# Substitutions in a minibinder against a DUF3168 domain-containing protein

The target was a DUF3168 domain-containing protein from Burkholderiaceae.

Target sequence: MTEADLFAILDSAMPGRVFTPIAPKGTVEPYVIYQDVTVLPTNTMCGYAWLDQCHWQIDSYARTKGEARANMELVKQALHAADPQPTVENEQSLYEVETRLCRRMVQVITWDSTGKVTA

Starting minibinder sequence: SRLSPAQTFAINIALIRAAFGGDDDGEQYVDDYMAIILSTVAEAKKNGQTDVDAIIAEGKRRIQEAKDRFAAENN

Co-folded model of the target and the binder:
């Protein structure tokens, strides 16, 4: 799964509301931010396995805690329906009091096949 | 005819705002309200409904019924 594939999944849940790694100045809630956190190459005794484990942070921003969480449920529904299915972990409720926006965060793991040519 | 992805999103956002958009933060009942919202949309799709306003109105009615029930339980 590529970053473009991840964007398409998120955009299907929240059309026109997905940005990375920050939303443009003046963006009106609700919106979703995603950003890559780390990429872990898969290594074996025989060397690199041409597969990367990609860790993402996805944040739902809304005016209320309930809205932020509910919009994240829509996002998670789209992620769970994907093939291959991303792994969803570490869901948290966070606050940005100075911006008056509630933030709901999940960590997502995807797998990206690298260096292989198909067709 | 079927609901488009844009129509489904419009319904979802309208119902989420009905449940969670007011001064009363319904966050403690998120699972209950999400079950209502998702079932309302799923039933509409199963029944071939495409009248977005009618689907939103039914979803809002179900949400309000749940809010009234929760208020009675907390008295």
């Amino acid at each position: 799964m590529t970053e473009a594939d991840l964007f398409a999944i998120l955009d299907s849940a929240m059309p026109g509301r997905v940005f990375t790694p920050i939303a443009p100045k003046g963006t009106v809630e609700p919106y979703v931010i995603y950003q890559d956190v780390t990429v872990l190459p898969t290594n074996t005794m025989c060397g690199y396995a041409w597969l990367d484990q990609c860790h993402w942070q996805i944040d739902s921003y809304a005016r209320t805690k309930g809205e932020a969480r509910a919009n994240m449920e829509l996002v998670k529904q789209a992620l769970h329906a994907a093939d291959p299915q991303p792994t969803v972990e570490n869901e948290q409720s966070l606050y940005e009091v100075e911006t008056r926006l509630c933030r709901r965060m999940v960590q997502v793991i995807t797998w990206d096949s690298t260096g292989k040519v198909t067709a | 005819s079927r609901l488009s992805p844009a129509q489904t999103f419009a319904i979802n956002i309208a119902l989420i705002r009905a449940a969670f958009g007011g001064d009363d933060d319904g966050e403690q009942y998120v699972d209950d309200y999400m079950a209502i919202i998702l079932s309302t949309v799923a039933e509409a799709k199963k029944n071939g409904q495409t009248d977005v306003d009618a689907i939103i109105a039914e979803g809002k009615r179900r949400i309000q019924e749940a809010k009234d029930r929760f208020a009675a339980e907390n008295n």

All structures and binding outcomes described here were computed predictions, not measurements.

## I16R

Arginine replaced Ile16, in helix 1 of the binder, where the isoleucine had rested against the target's Glu67, Ala70 and Leu74. Predicted affinity for I16R was severely compromised relative to the starting design.

The mutant could not be placed on the target with confidence. A long, charged side chain was probably a poor match for the nonpolar surface of Ala70 and Leu74. The starting design remained the current lead.

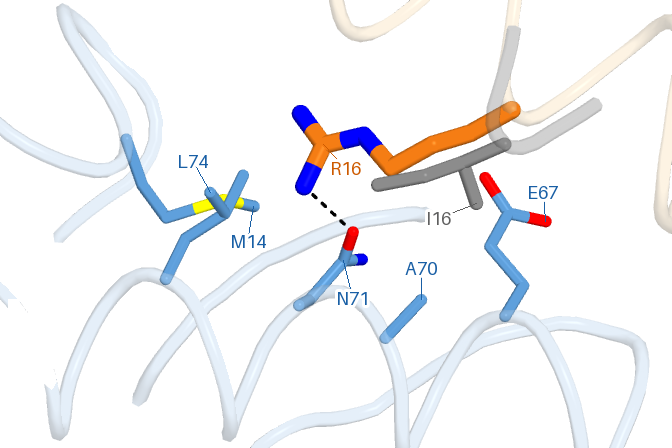
I16R, with the old side chain in gray, the new one in orange and target residues, including Glu67, Ala70 and Leu74, in blue. In every panel, a dashed line is a polar contact in that particular model; the discussion ignores those that don't recur across predictions.

## I16H

The same isoleucine, lying against target Glu67, Ala70 and Leu74, was changed to histidine. In brief, the prediction for I16H was far worse.

Again no reliable binding arrangement emerged. Histidine is mostly uncharged at neutral pH, which suggested that shape and polarity mattered here even without a full charge. Ile16 was kept.

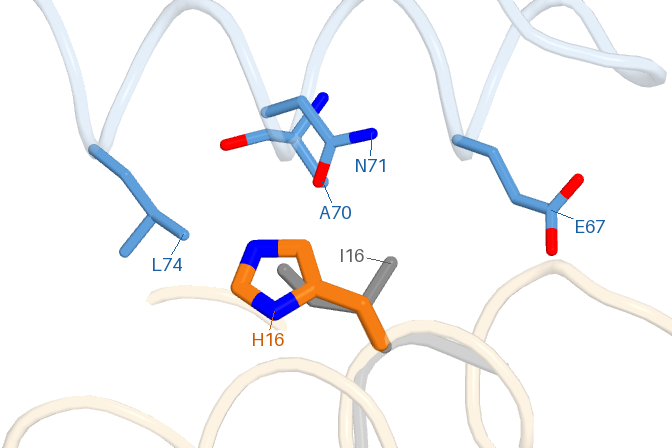
I16H, superimposed on the earlier design's pose, with target Glu67, Ala70, Asn71 and Leu74.

## L38F

In binder helix 2, Leu38 only grazed the target's Leu74 and Gln77, and it was replaced with phenylalanine. The takeaway for L38F was that predicted binding improved.

Phe38 settled against target Glu73, Leu74 and Gln77. The broader ring probably filled space that leucine had left open, covering the carbon-rich stems of the polar side chains. This mutant became the current lead.

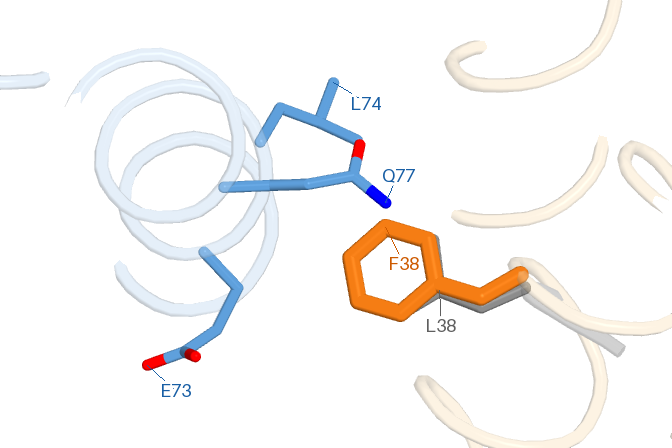
L38F beside target Glu73, Leu74 and Gln77.

## I13L

Ile13 of binder helix 1, in marginal contact with target Pro30 and Asn71, was exchanged for its isomer leucine. The computed consequence of I13L was strengthened binding.

Leu13 made firmer contact with Pro30. Elsewhere, binder Phe9 reached target Leu74, while the salt bridge from binder Arg17 to target Glu67 disappeared. Leucine branches one carbon farther from the backbone than isoleucine, which may have suited both the helix and the approach to the proline ring. The current lead now carried L38F+I13L.

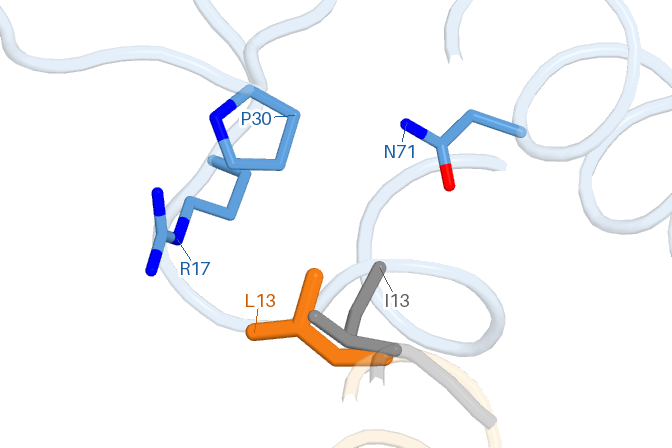
I13L with the target's Arg17, Pro30 and Asn71.

## N12V

Valine was substituted for Asn12, which lay against target Leu74 from binder helix 1. When placed in the current lead, N12V shifted predicted binding very unfavorably.

Val12 still met Leu74, but binder Phe9 lost its contact with that residue, and binder Phe38 lost target Glu73. Valine branches close to the backbone and may have crowded the helix enough to alter how the binder sat. Asn12 was retained.

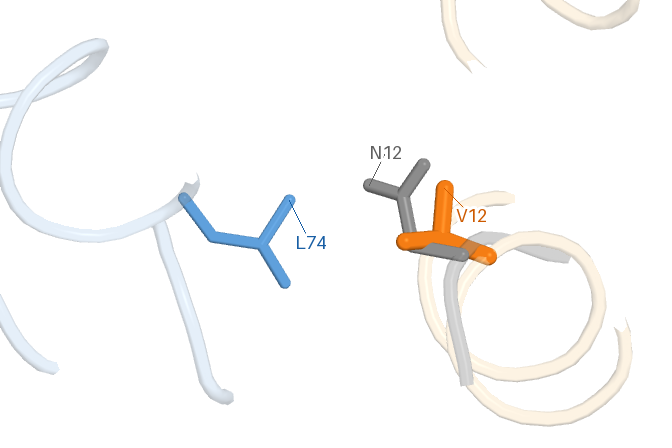
N12V next to target Leu74.

## R17F

The binder's Arg17, in helix 1, was changed to phenylalanine. In the current lead it had only brushed target Glu29, Pro30 and Glu67. Predicted affinity for R17F was compromised.

Phe17 kept just a glancing contact with Glu67, although binder Asp31 gained a salt bridge to target Arg69. Arginine's positive charge had plausibly complemented the nearby glutamates even without a direct salt bridge, a role that a neutral ring could not fill. The substitution was dropped.

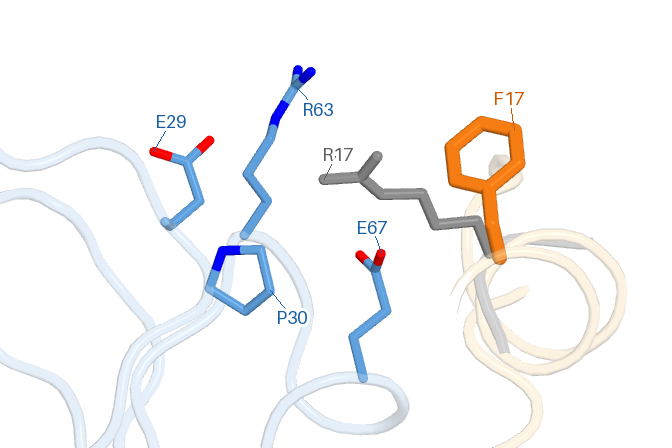
Binder substitution R17F among target Glu29, Pro30, Arg63 and Glu67.

## I16Y

Tyrosine took the place of binder Ile16, the helix 1 residue seated on target Glu67, Ala70 and Leu74. Summed up briefly, the modelled outcome of I16Y was much worse.

The position of the binder on the target became uncertain, probably because the large ring did not fit between the helices. Together with the arginine and histidine mutants, this pointed to a site suited to a compact aliphatic side chain. Isoleucine stayed.

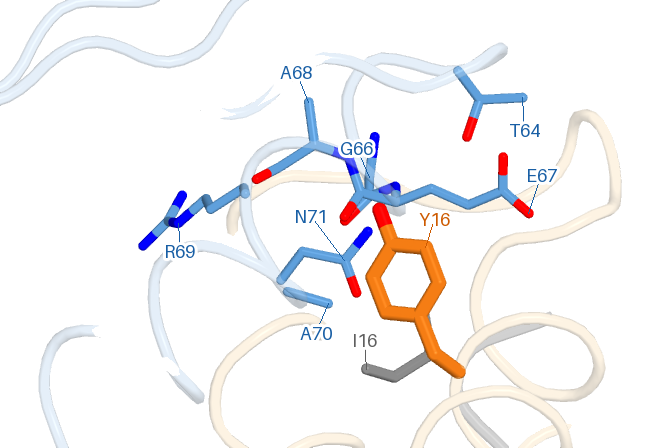
I16Y, overlaid on the earlier design's pose, with target residues including Gly66, Glu67, Ala70 and Asn71.

## F38Y

Binder Phe38, which in the current lead rested on target Glu73 and Gln77, was converted to tyrosine. The takeaway for F38Y was that predicted binding deteriorated.

Tyr38 stayed against Gln77 and formed a hydrogen bond to the backbone of Glu73, while binder Met34 gained contact with target Leu74. These contacts did not explain the decline. One possibility was that the hydrogen bond failed to repay the cost of stripping water from the hydroxyl. Phe38 was kept.

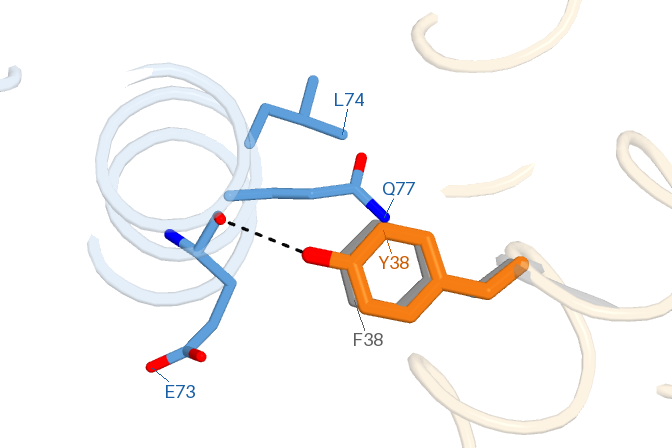
F38Y with target Glu73, Leu74 and Gln77.

## F38H

Histidine was tried at the same helix 2 position, in place of the phenyl ring lying on target Glu73 and Gln77. The predicted consequence of F38H was weakened binding.

His38 only skimmed target Leu74 and Gln77, and binder Phe9 parted from Leu74. Both polar rings had fared worse than phenylalanine, as had leucine, so the site appeared to favor a side chain that was both broad and nonpolar. The current lead was unchanged.

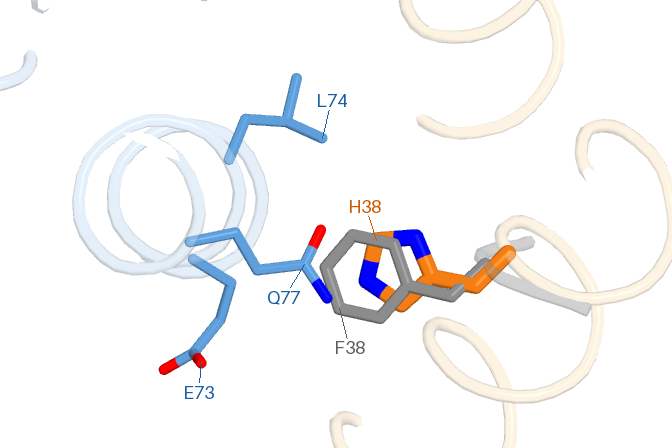
F38H alongside target Glu73, Leu74 and Gln77.

## V30F

Val30, in binder helix 2, contacted target Arg69 and was replaced with phenylalanine. Introduced into the current lead, V30F shifted predicted binding favorably.

Phe30 kept the Arg69 contact and extended to target Ala70 and Glu73. The ring probably covered more of the target helix than valine could, using the alanine methyl group and the methylene groups of the charged residues as a packing surface. The current lead became L38F+I13L+V30F.

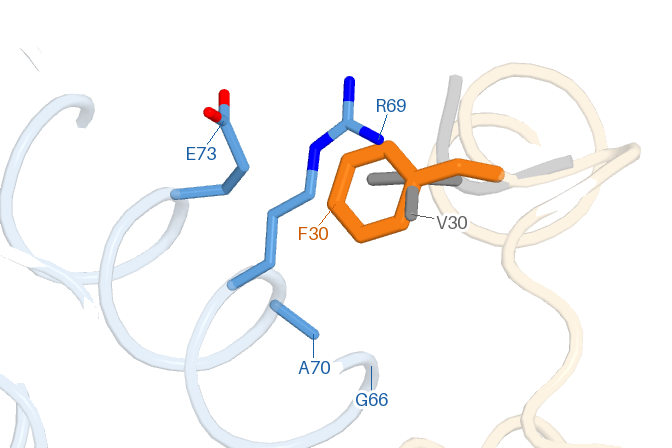
V30F with target Gly66, Arg69, Ala70 and Glu73.

## N12Y

Binder Asn12, the helix 1 neighbor of target Leu74, was changed to tyrosine. Predicted affinity for N12Y was essentially unaltered.

Tyr12 maintained the Leu74 contact and added a hydrogen bond to target Gln77. The position apparently had room for a large ring, but a hydrogen bond that competes with water often yields little net gain. The substitution was not carried forward.

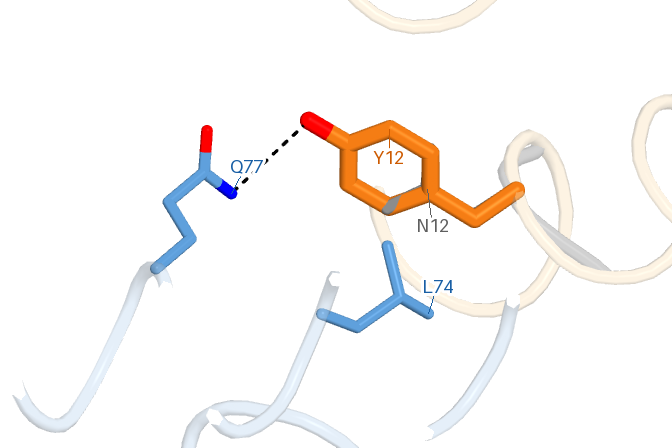
N12Y near target Leu74 and Gln77.

## A6L

Near the start of binder helix 1, Ala6 made slight contact with target Pro15 and was replaced with leucine. In a word, the prediction for A6L was neutral.

Leu6 likewise only grazed Pro15. The position probably lay too near the rim of the interface for added hydrophobic bulk to be buried. Ala6 remained.

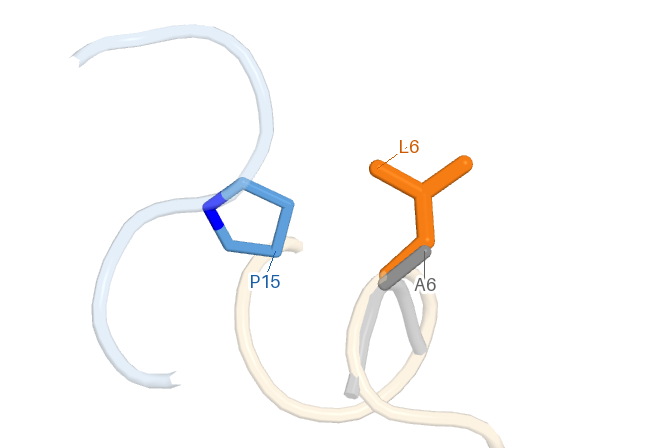
A6L beside target Pro15.

## N12P

Proline replaced binder Asn12, within helix 1 and against target Leu74. The takeaway for N12P was that modelled binding deteriorated sharply.

Pro12 still touched Leu74, and binder Arg17 regained its salt bridge to target Glu67, so the contacts offered no explanation. The likelier cause lay in the backbone, since proline lacks the amide hydrogen needed for helical hydrogen bonding. Like valine, it also restricts the space beside the main chain. The mutant was set aside.

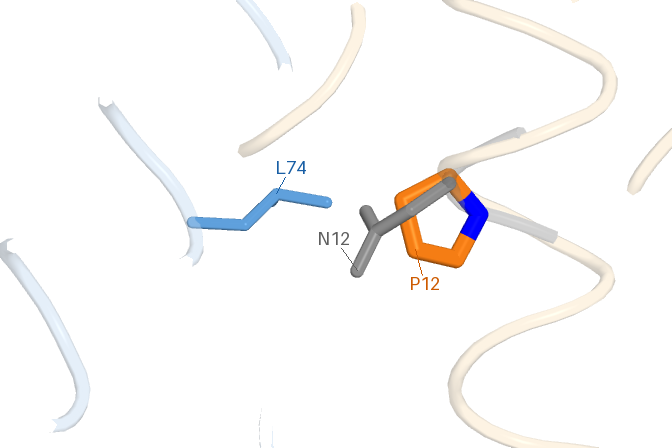
N12P with target Leu74.

## A6Q

Binder Ala6, at the fringe of target Pro15, was changed to glutamine. The expected consequence of A6Q was preserved binding.

Gln6 lay more fully against Pro15, without evident benefit. The similar showing of alanine, leucine and glutamine suggested that this helix 1 position contributed little, and alanine was retained.

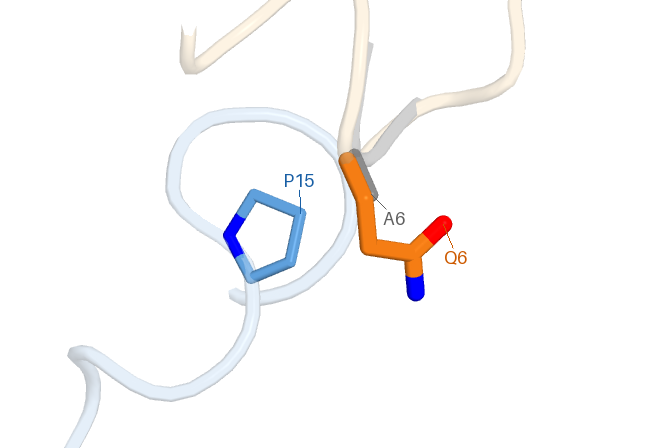
A6Q next to target Pro15.

## G21E

Gly21, in the loop after binder helix 1, formed a backbone hydrogen bond to target Arg63 and was replaced with glutamate. When placed in the current lead, G21E left predicted binding about where it was.

The hydrogen bond was gone, and Glu21 made only light contact with target Thr64 and Glu67. That bond therefore seemed dispensable, perhaps because water could substitute for it at a loop. Gly21 was kept.

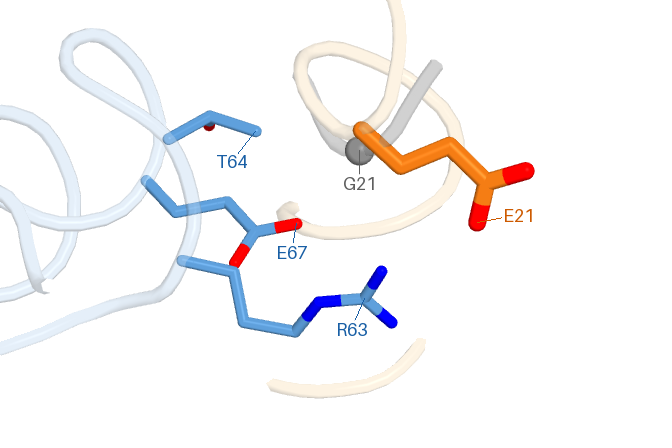
G21E with target Arg63, Thr64 and Glu67.

## L13Y

Tyrosine was substituted for binder Leu13, which leaned on target Pro30 from helix 1. Computed affinity for L13Y was about the same.

Tyr13 also rested on Pro30, and the salt bridge between binder Arg17 and target Glu67 returned. Either an aliphatic or an aromatic side chain seemed adequate, provided that it reached the proline. The current lead kept Leu13.

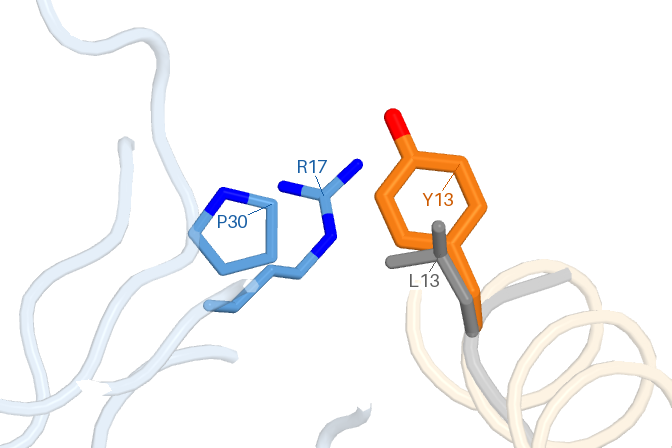
L13Y beside the target's Arg17 and Pro30.

## E27L

The binder's loop residue Glu27 lay against target Lys65 and formed a salt bridge with target Arg69. It was changed to leucine. In a word, the modelled effect of E27L was neutral.

Leu27 gave up the salt bridge and contacted target Lys65 and Gly66. New packing may have offset the lost charge pair, or the pair may have been worth little, as is common at protein surfaces. Glu27 stayed.

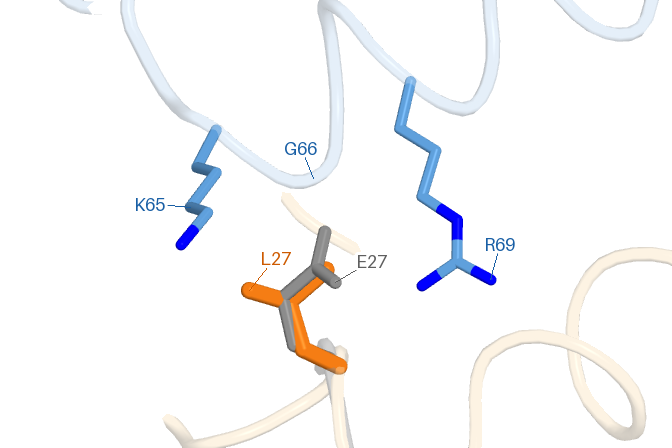
E27L with target Lys65, Gly66 and Arg69.

## E27Q

Glutamine, similar in size but uncharged, replaced binder Glu27, the partner of target Lys65 and Arg69. The takeaway for E27Q was that predicted binding held steady.

Gln27 formed a hydrogen bond to Arg69 and no longer lay against Lys65. Taken with the leucine mutant, this implied that a negative charge was not required here. The substitution was not adopted.

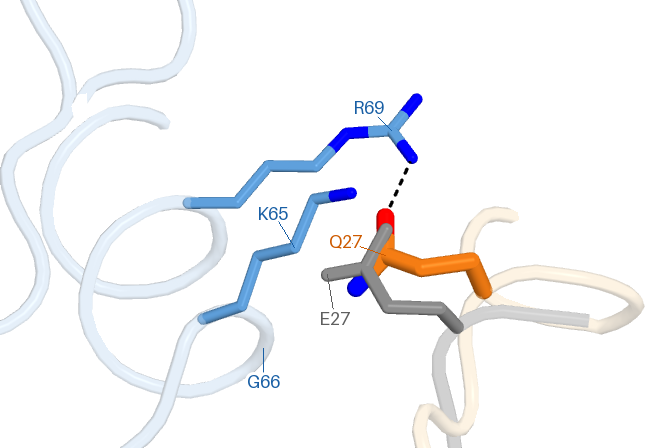
E27Q near target Lys65, Gly66 and Arg69.

## N12Q

Binder Asn12, in contact with target Leu74, was lengthened by a methylene group to glutamine. The predicted consequence of N12Q was preserved binding.

Gln12 met Leu74, as had every residue tried there, so that contact could not account for their differences. The tolerated asparagine, tyrosine and glutamine all lack branching at the beta carbon and leave the backbone amide free, which may have been what mattered. Asn12 was retained.

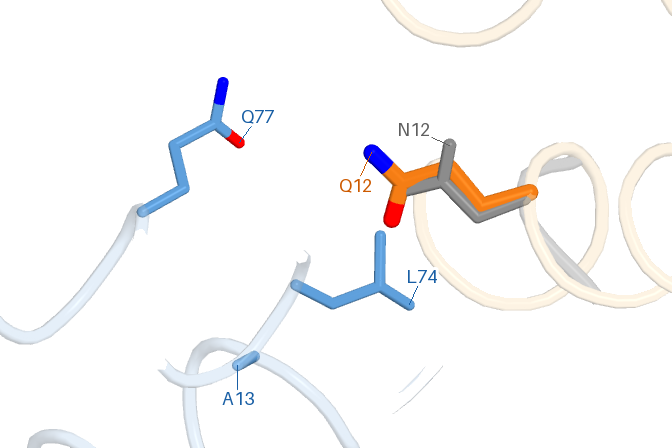
N12Q with target Ala13, Leu74 and Gln77.

## L38F+I13L+V30F

The best design overall carried L38F+I13L+V30F. It was predicted to bind far better than the starting design, and its interface was modelled with confidence.

Final sequence: SRLSPAQTFAINLALIRAAFGGDDDGEQYFDDYMAIIFSTVAEAKKNGQTDVDAIIAEGKRRIQEAKDRFAAENN

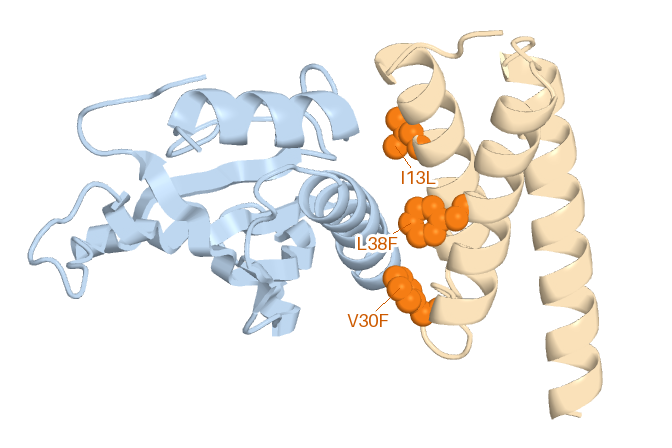
The whole final complex, with the target in pale blue, the binder in pale orange and the side chains changed by L38F+I13L+V30F as orange spheres.

## What the predictions favored

The predictions favored a binder that covered the target helix from Lys65 to Gln77 with nonpolar side chains. From binder helix 1, Ile16 sat on target Glu67, Ala70 and Leu74, and appeared to need a compact aliphatic shape. From helix 2, phenylalanine was preferred at positions 30 and 38, where the rings together spanned target Arg69, Ala70, Glu73 and Gln77. Binder position 13 did best with a side chain that reached target Pro30, either leucine or tyrosine.

Other binder residues supported the interface but were never varied, so their preferences remained untested. Phe9 contacted the target's Met14, Pro15, Arg17 and Leu74. Phe20 lay on target Gly66, Glu67 and Ala70, with a backbone hydrogen bond to Thr64, and Met34 covered target Ala70 and Glu73. Binder positions 6, 21 and 27 accepted every substitution tried, without gain.

The predictions argued against charged or ring-bearing residues at binder position 16, valine or proline at 12, polar rings at 38, and exchanging the binder's Arg17 for phenylalanine. New hydrogen bonds brought no predicted advantage in these mutants, whereas each favored substitution extended nonpolar packing where the earlier side chain had made only limited contact.